# Minibinder variants against a Cetobacterium polyketide cyclase/dehydrase

The target was a polyketide cyclase/dehydrase from Cetobacterium.

Target sequence: MGVICMELKELNEKVPFFVQGIDIEAPKDFVFKLISDYSKHALWITGLEDEKHTDAPEVTGSTFCEKIKMYGFKEEYCGKVLAYEEGKMYQIEVGDKWVDFKLEYDFEEVNPTKTHLILTAWTLKGTSLHKLFNVFNKRILEDQLTRLKVVAETEFNKTK

Starting binder sequence: HVSDKEFLRIIKEYGISHIGFNKKEGKKLAERSLKIAKENADELIAIEKITDVLLESAKEKAQ

Backbone model:
Amino acid sequence: MGVICMELKELNEKVPFFVQGIDIEAPKDFVFKLISDYSKHALWITGLEDEKHTDAPEVTGSTFCEKIKMYGFKEEYCGKVLAYEEGKMYQIEVGDKWVDFKLEYDFEEVNPTKTHLILTAWTLKGTSLHKLFNVFNKRILEDQLTRLKVVAETEFNKTK
Amino acid sequence: HVSDKEFLRIIKEYGISHIGFNKKEGKKLAERSLKIAKENADELIAIEKITDVLLESAKEKAQ
Repeated sequence: MGVICMELKELNEKVPFFVQGIDIEAPKDFVFKLISDYSKHALWITGLEDEKHTDAPEVTGSTFCEKIKMYGFKEEYCGKVLAYEEGKMYQIEVGDKWVDFKLEYDFEEVNPTKTHLILTAWTLKGTSLHKLFNVFNKRILEDQLTRLKVVAETEFNKTK
Repeated sequence: HVSDKEFLRIIKEYGISHIGFNKKEGKKLAERSLKIAKENADELIAIEKITDVLLESAKEKAQ
């Protein structure tokens, strides 16, 4: 009898499982808003159907939930803003029933139309297979950085 | 440490919730992944091979 539940372990890893940078041919403030502005998320979050939030991303501790539809499934990812430093850094906690991550985006201006973006990720909670999923998630985050570059550059070029 | 039963359950449920598989597809993914885990004594090699299967499955489903 009973409901099968996923048991998530509190990992609270202090060493990130992912740290990578990428150069984006777009201004720092443009890239920052693409990532942090909820109205911009549909541009780069594949399958985003709905997003709810309690406040603007500038409010530390405000929460959000994103409904994402992929392959006929709908999954809800919820989190909160941990830190917001306009044009410089955006840090969130986000997760679902399988994983809970801390994500940090750091933005450095290389020149007025070029930004160096660094994505750092830590696992806060995970399953008993977390070693396998860490390797899987590294590959997913690498792909997302590449997608963010393409989208940011494409969207910036539309403003010229 | 994970039992075979728990391994199969986790991978199947992951395939359904994150990749978008139905129950039959999720079961097949789990069984394929467990076979890889048992065929590869080196844990890191097994993990990399299973990760490749998961990523390829996700890419195929996204098409």

All structures and binding effects described here were computed, and confirming them would take experiments.

## Round 1: G20L and T51V

In the starting binder, loop residue Gly20 grazed the target's Phe73, while Thr51 in helix 3 lay against target Val135, Phe136 and Arg139. With G20L and T51V together, predicted affinity fell sharply, and the starting design remained the template. The variant could not be placed reliably on the target. Leucine may have strained the loop, or the threonine hydroxyl may have mattered, but the two effects could not be separated.

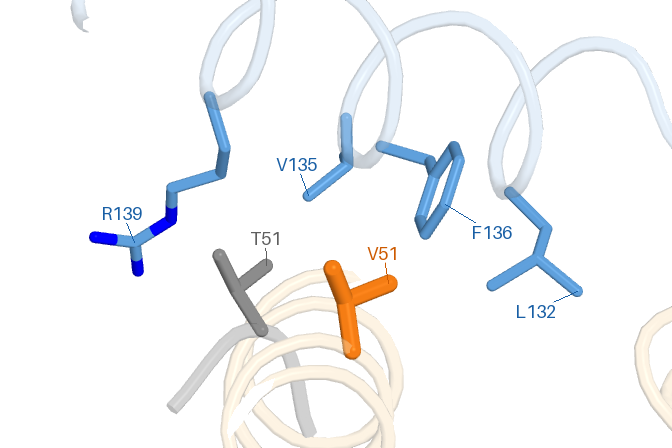
T51V beside target Leu132, Val135, Phe136 and Arg139, with the old side chain gray, the new one orange and target residues blue. Here and below, any dashes link polar atoms that lie close in one sampled model; the text follows the consensus of the predictions, so the two can differ.

## Round 2: I10K

I10K put a charged side chain into helix 1, where Ile10 had touched the target's Met6, Leu129 and Phe133. The variant was predicted to bind worse and was dropped. Its position on the target was uncertain. All three former partners were nonpolar, so lysine probably suited this patch less well than the compact, branched isoleucine.

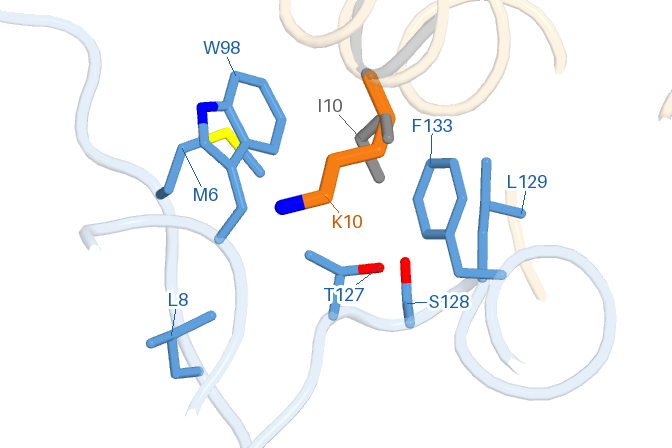
I10K overlaid on the template's pose, near target Met6, Trp98, Leu129 and Phe133.

## Round 3: E48F

Glu48 in helix 3 made only glancing contact with the target's Arg139. Replacing it with phenylalanine, in E48F, brought a steep fall in predicted affinity, so the glutamate stayed. No dependable model of the complex emerged. So light a contact hardly explained the loss, although a negative charge near the arginine may have helped without close packing.

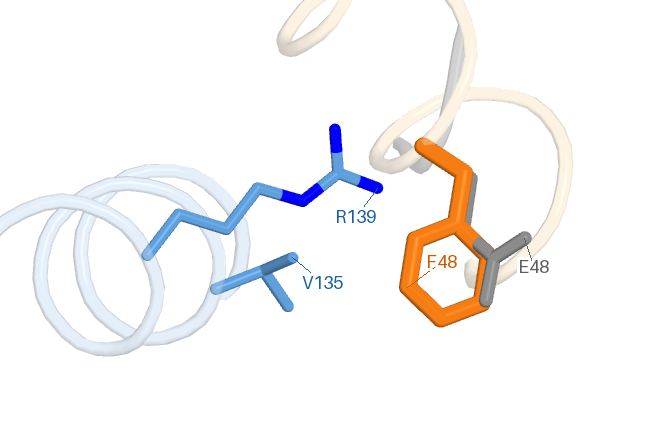
E48F superimposed on the template's pose, with target Val135 and Arg139.

## Round 4: L55F

L55F introduced an aromatic ring in helix 3, where Leu55 had rested on the target's Phe136 and Arg139. Predicted affinity rose, and this variant became the template. Phe55 kept both partners and also reached target Phe73, while binder Glu6 gained a hydrogen bond to target Ser128. The larger, flat side chain probably spanned the space between the two target phenylalanines better than leucine had.

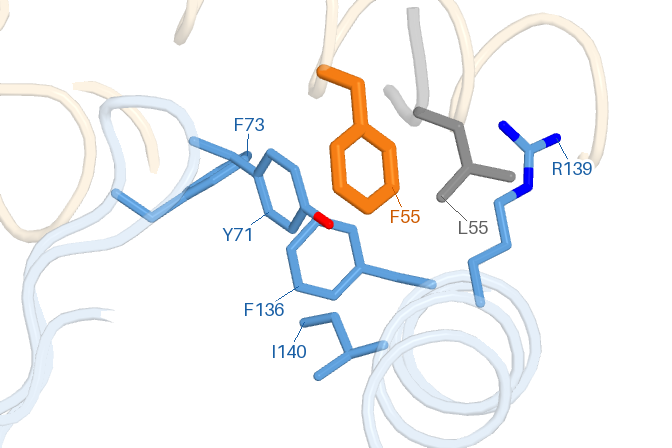
L55F among target Tyr71, Phe73, Phe136, Arg139 and Ile140.

## Round 5: I47P and I50L

I47P and I50L both altered helix 3. Ile47 had contacted the target's Lys131, Leu132 and Val135, and Ile50 had shared Leu132. The double mutant was predicted to bind much worse, and neither mutation was kept. Its binding mode was unresolved. Proline, which lacks the backbone hydrogen used in helical hydrogen bonding, was the likelier cause, but I50L was not tested separately.

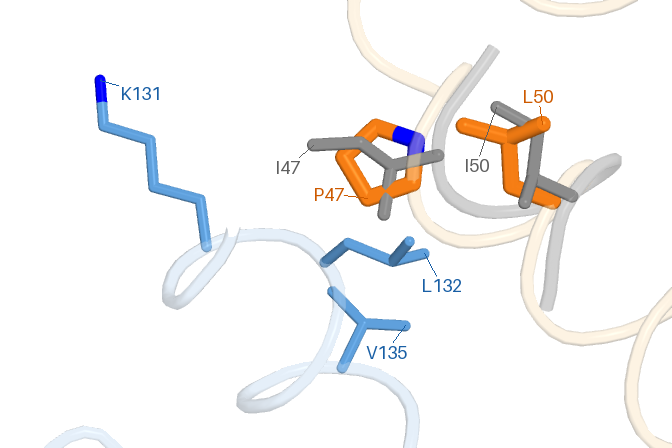
I47P and I50L laid onto the template's pose, beside target Lys131, Leu132 and Val135.

## Round 6: V2N and K59V

This round paired V2N, in the binder's N-terminal loop, with K59V in helix 3. Val2 had sat against the target's Ser128 and Leu129, whereas Lys59 had only brushed target Tyr71. Predicted affinity fell a long way, leaving the template unchanged. Neither new residue held a consistent target contact, and a salt bridge from binder Glu48 to target Arg139 was lost. Removing valine's nonpolar contact may have contributed, though either mutation could have been responsible.

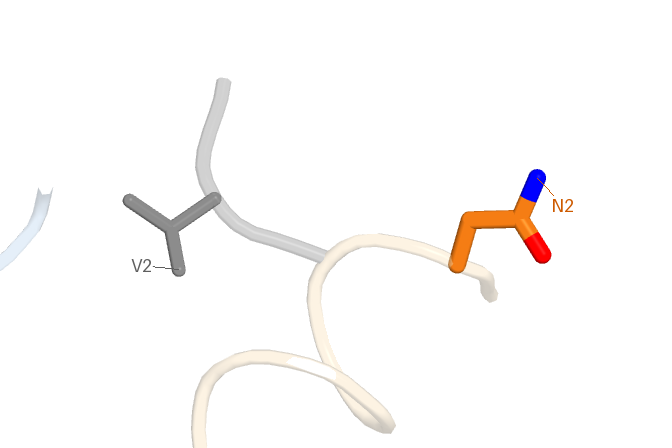
V2N, with the template binder superimposed on the variant's pose.

## Round 7: F55M

F55M exchanged the binder ring that touched target Phe73, Phe136 and Arg139 for a flexible nonpolar chain. This version was predicted to bind worse, so Phe55 was retained. Of the three partners, Met55 kept only Phe136. Hydrophobic character alone was apparently not enough, and the breadth of the ring likely mattered.

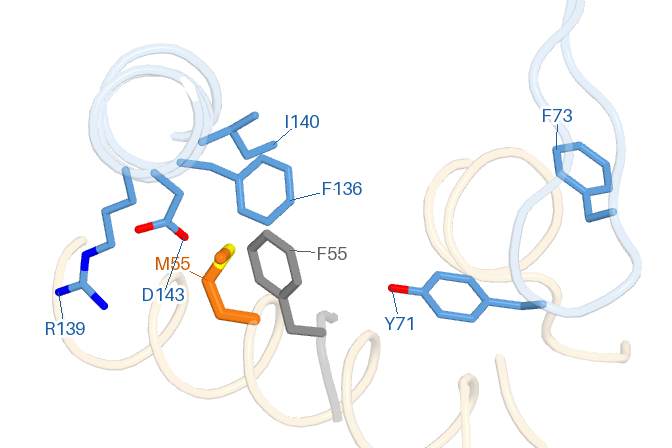
F55M with nearby target residues, including Tyr71, Phe73, Phe136 and Arg139.

## Round 8: I10F

I10F enlarged the helix 1 residue that met the target's Met6, Leu129 and Phe133. A large fall in predicted affinity followed, and the template kept Ile10. No trustworthy bound arrangement was found. Since phenylalanine is also nonpolar, the problem was plausibly one of shape, with a rigid ring fitting poorly into the space that isoleucine had occupied.

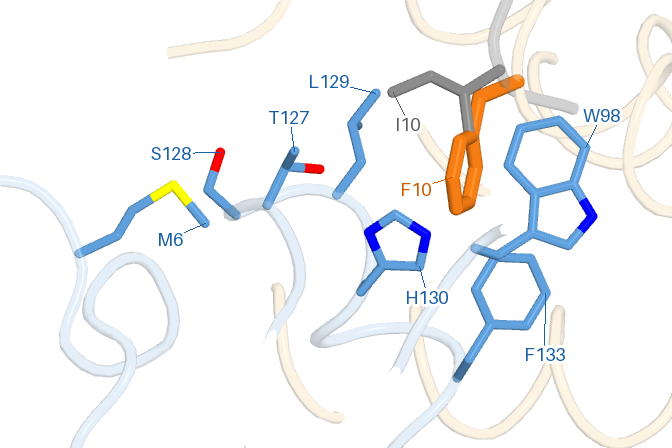
I10F near target Met6, Trp98, Leu129, His130 and Phe133.

## Round 9: D52K

Asp52 in helix 3 formed a salt bridge with the target's Arg139, and D52K reversed its charge. The mutant was predicted to bind far worse and was set aside. It had no well-defined placement on the target. The likely reason was electrostatic, as the mutation both removed an attraction and put a positive charge next to the arginine.

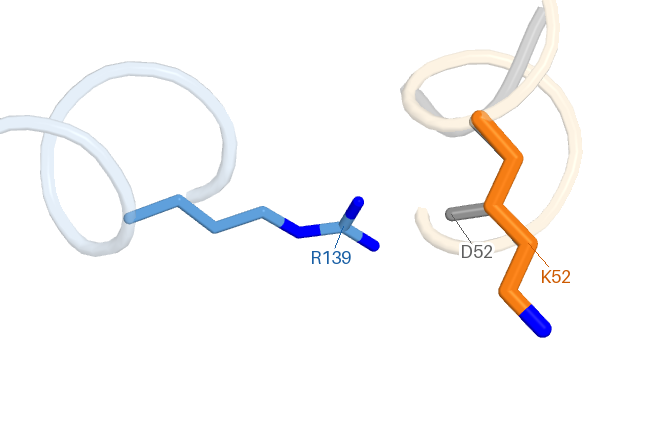
D52K overlaid on the template's pose, next to target Arg139.

## Round 10: E6S

E6S shortened Glu6 in helix 1, which was hydrogen-bonded to the target's Ser128. Predicted affinity fell, and the mutation was not carried forward. Ser6 made no lasting contact with the target. Although serine can form hydrogen bonds, it may have been too short to preserve this template's bond, and it also favors helices less than glutamate does.

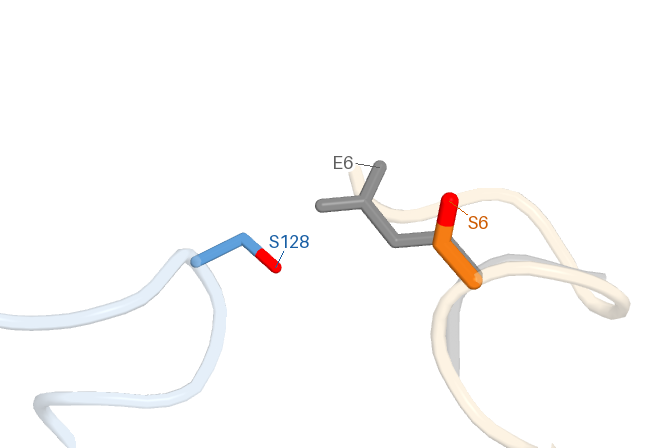
E6S alongside target Ser128.

## Round 11: I10L and E43D

I10L and E43D were both chemically conservative. Binder Ile10 had nestled against target Met6, Leu129 and Phe133, and Glu43 in helix 3 had just reached target Lys131. The pair was predicted to bind much worse, so the template stood. The complex was too uncertain for contacts to be assigned. A need for isoleucine's particular branching would fit rounds 2 and 8, but E43D could also have caused the loss.

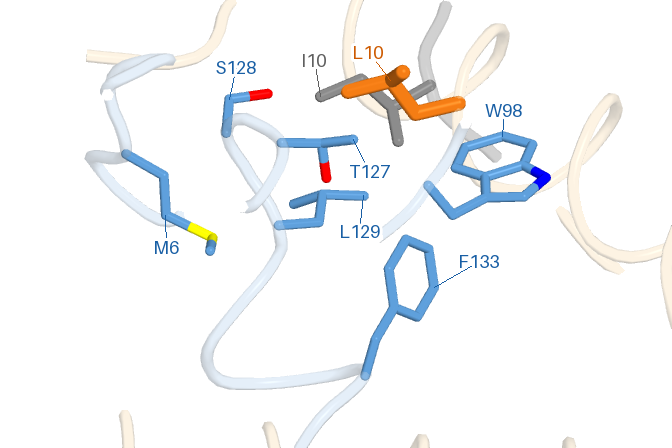
I10L beside target Met6, Trp98, Leu129 and Phe133.

## Round 12: I47Y

I47Y placed a tyrosine in helix 3, where Ile47 had lain against the target's Lys131, Leu132 and Val135. Predicted affinity rose sharply, and the new template carried both I47Y and L55F. Tyr47 touched the same three residues. Elsewhere, binder Ile10 gained contact with target Trp98, and binder Glu48 with target Val135. The unchanged local partners did not explain the gain, which may have reflected a small shift in how the whole binder sat.

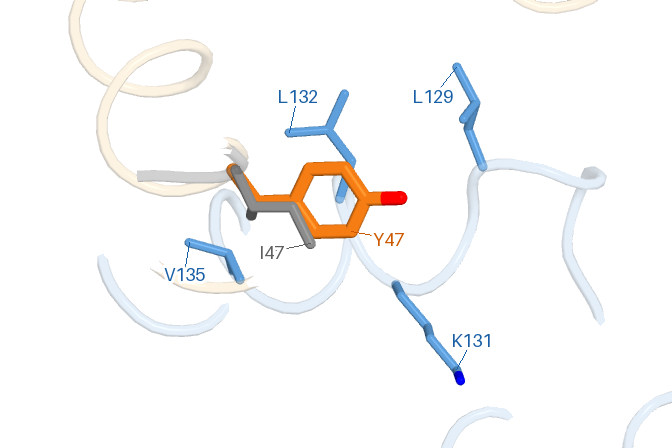
I47Y with target Leu129, Lys131, Leu132 and Val135.

## Round 13: Y47L

Y47L returned an aliphatic side chain to the binder position contacting target Lys131, Leu132 and Val135. The result was predicted to bind worse, and Tyr47 stayed. Leu47 kept all three partners, binder Glu43 gained a salt bridge to target Lys131, and binder Thr51 gained contact with target Val135. These contacts did not account for the fall, a reminder that added interactions need not improve a design.

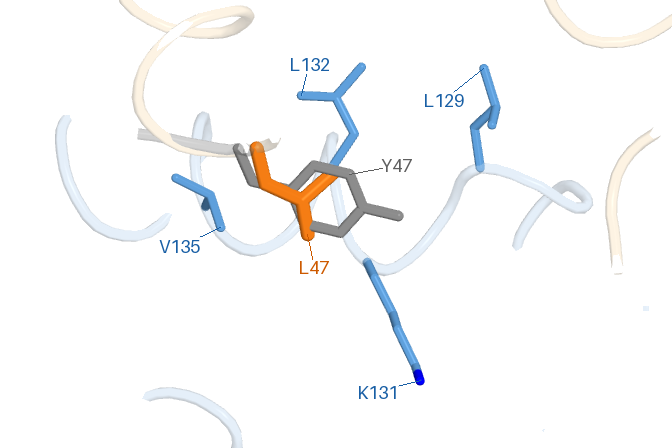
Y47L facing target Leu129, Lys131, Leu132 and Val135.

## Round 14: E6A

In the current template, binder Glu6 only skimmed the target's Ser128. Trimming it with E6A left predicted affinity essentially unchanged, and the glutamate was kept. Ala6 made a similarly faint contact. The contrast with E6S may have arisen because this template had no hydrogen bond there to lose, or because alanine supports a helix better than serine.

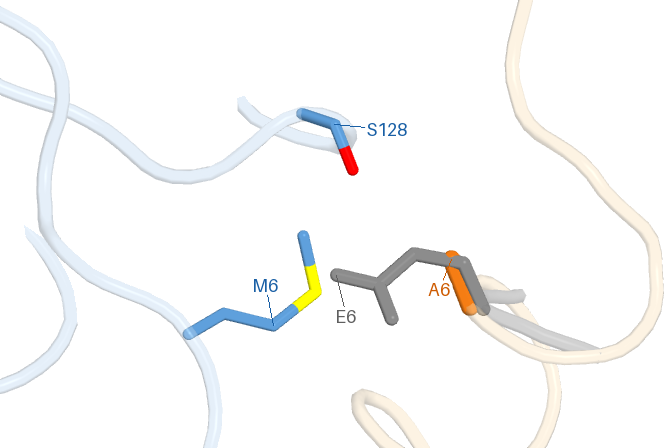
E6A near target Met6 and Ser128.

## Round 15: Y14N

Tyr14 in helix 1 sat among three aromatic target residues, Phe73, Trp98 and Phe133. With Y14N, predicted affinity fell steeply, and the mutation was discarded. The binder could no longer be positioned with confidence. Small, polar asparagine was probably unable to replace the broad surface that tyrosine had offered to these rings.

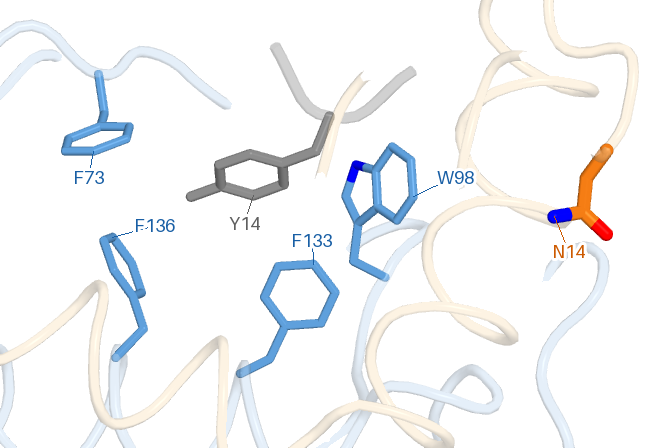
Y14N laid onto the template's pose, among target Phe73, Trp98, Phe133 and Phe136.

## Round 16: Y14A

Y14A cut the same binder side chain back to a methyl group, removing the ring that met target Phe73, Trp98 and Phe133. This variant was also predicted to bind far worse and was not adopted. It gave no reliable complex. Because alanine is nonpolar and favors helices, the missing ring seemed a better explanation for both rounds than asparagine's polarity.

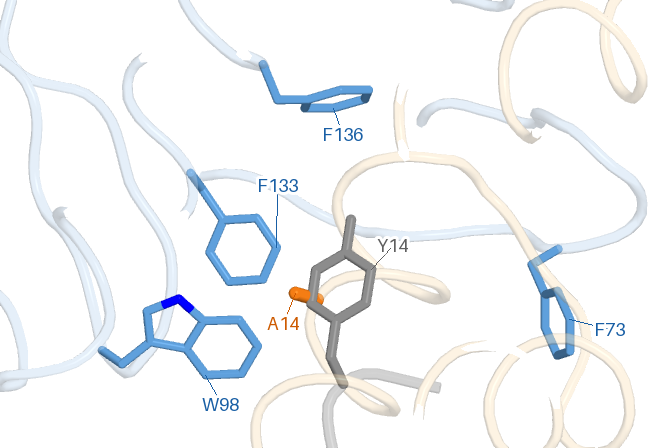
Y14A with target Phe73, Trp98, Phe133 and Phe136.

## Round 17: F55W

F55W enlarged binder Phe55, which by now contacted the target's Tyr71, Phe73, Phe136, Arg139 and Ile140. Predicted affinity fell markedly, so phenylalanine remained. Trp55 kept the last three partners and reached target Asp143, but lost Tyr71 and Phe73.

Elsewhere, binder Ile10 parted from target Trp98, binder Tyr14 parted from target Phe73, and binder His18 lost its backbone hydrogen bond with target Lys74. Binder Tyr14, Ser17 and Thr51 gained contacts with target Phe136, Trp98 and Val135, respectively. The bulky indole appeared to have pushed the binder into a less favorable position.

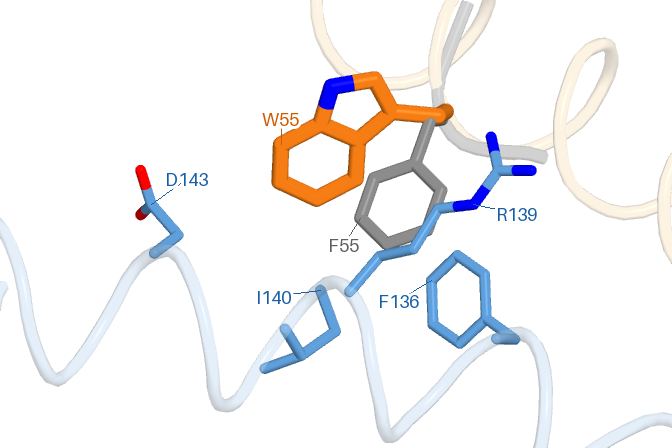
F55W with the template binder overlaid on the variant's pose, near target Phe136, Arg139, Ile140 and Asp143.

## Round 18: Y14F and H18N

Y14F and H18N both lay in helix 1. Tyr14 had touched the target's Phe73, Trp98 and Phe133. His18 had shared a backbone-to-backbone hydrogen bond with target Lys74, hydrogen-bonded to target Glu75, Asp96 and Trp98, and leaned on Glu75 and Trp98. The double mutant was predicted to bind better and became the template.

Phe14 kept its aromatic partners and added target Phe136. Asn18 retained the bonds to Lys74, Glu75 and Trp98 and made a further one to the Lys74 backbone, but gave up the Asp96 bond and histidine's packing. Binder Phe55 lost contact with target Ile140. A less polar ring may have suited the aromatic cluster, and a compact amide the target backbone, but neither mutation could be credited alone.

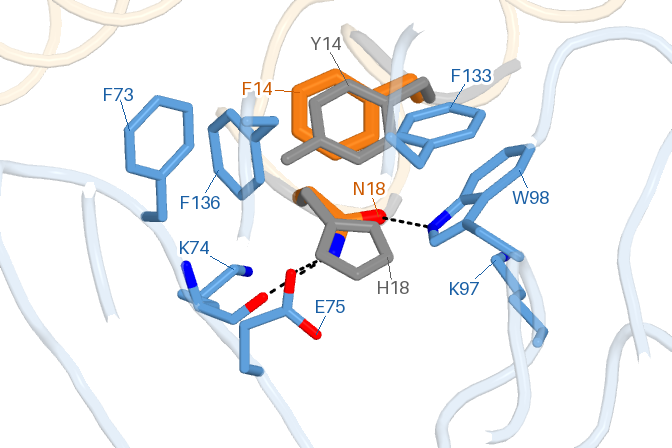
Y14F and H18N with target Phe73, Lys74, Glu75, Trp98, Phe133 and Phe136.

## Round 19: Y47D

Y47D substituted a short acidic residue for the binder tyrosine that lay on target Lys131, Leu132 and Val135. Predicted affinity held about level, and the template kept Tyr47. Asp47 still touched Leu132 and Val135 but no longer Lys131. A large ring was therefore apparently not essential here. Longer-range attraction to the lysine might have compensated, though no salt bridge appeared and the contacts left the result unexplained.

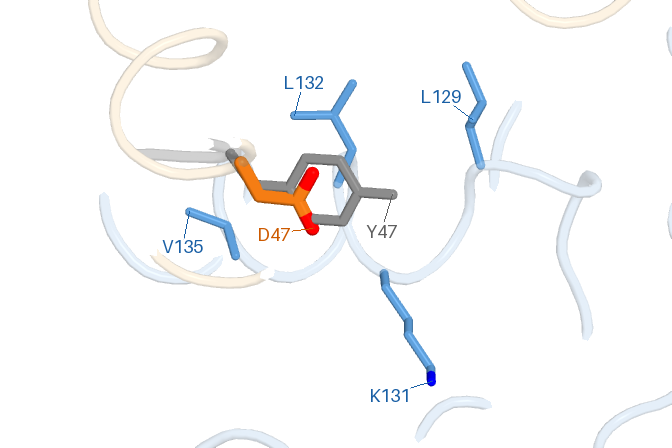
Y47D beside target Leu129, Lys131, Leu132 and Val135.

## The final design

The best design was the round 18 template, which carried Y14F, H18N, I47Y and L55F. It was predicted to bind far better than the starting binder, and its interface was modelled with confidence.

Final binder sequence: HVSDKEFLRIIKEFGISNIGFNKKEGKKLAERSLKIAKENADELIAYEKITDVLFESAKEKAQ

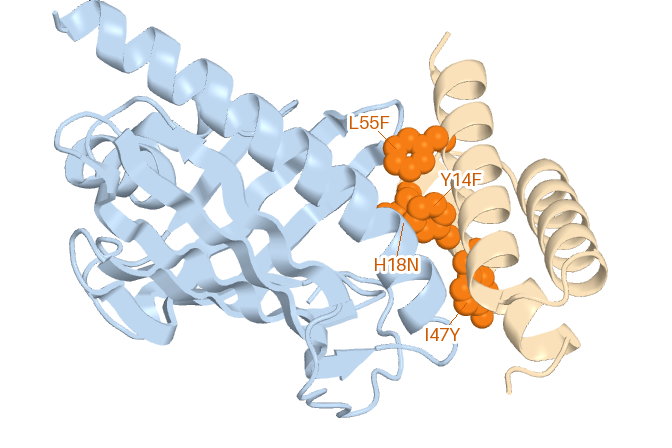
The whole final complex, with the target pale blue, the binder pale orange and side chains that differ from the start as orange spheres.

## What the target wanted from a binder

The predictions favored binder rings against the target's aromatic surface. Phe14 met target Phe73, Trp98, Phe133 and Phe136, and Phe55 met target Tyr71, Phe73, Phe136 and Arg139. Position 14 accepted tyrosine or phenylalanine, while position 55 preferred phenylalanine to leucine, methionine and tryptophan. Binder position 10, beside target Leu129 and Phe133, did best with isoleucine.

Around this core, the models favored acidic binder residues at 48 and 52 near target Arg139, and a residue at 18 able to hydrogen-bond with target Lys74, Glu75 and Trp98. At binder position 47, tyrosine outperformed isoleucine and leucine, yet aspartate did about as well. Position 6 tolerated alanine once its contact was marginal.

The predictions argued against small residues at binder position 14, tryptophan at 55, lysine or phenylalanine at 10, serine at 6, and replacing the acids at 48 and 52. Proline in helix 3 and a polar replacement for Val2 also looked unfavorable, although each was tested only alongside another mutation.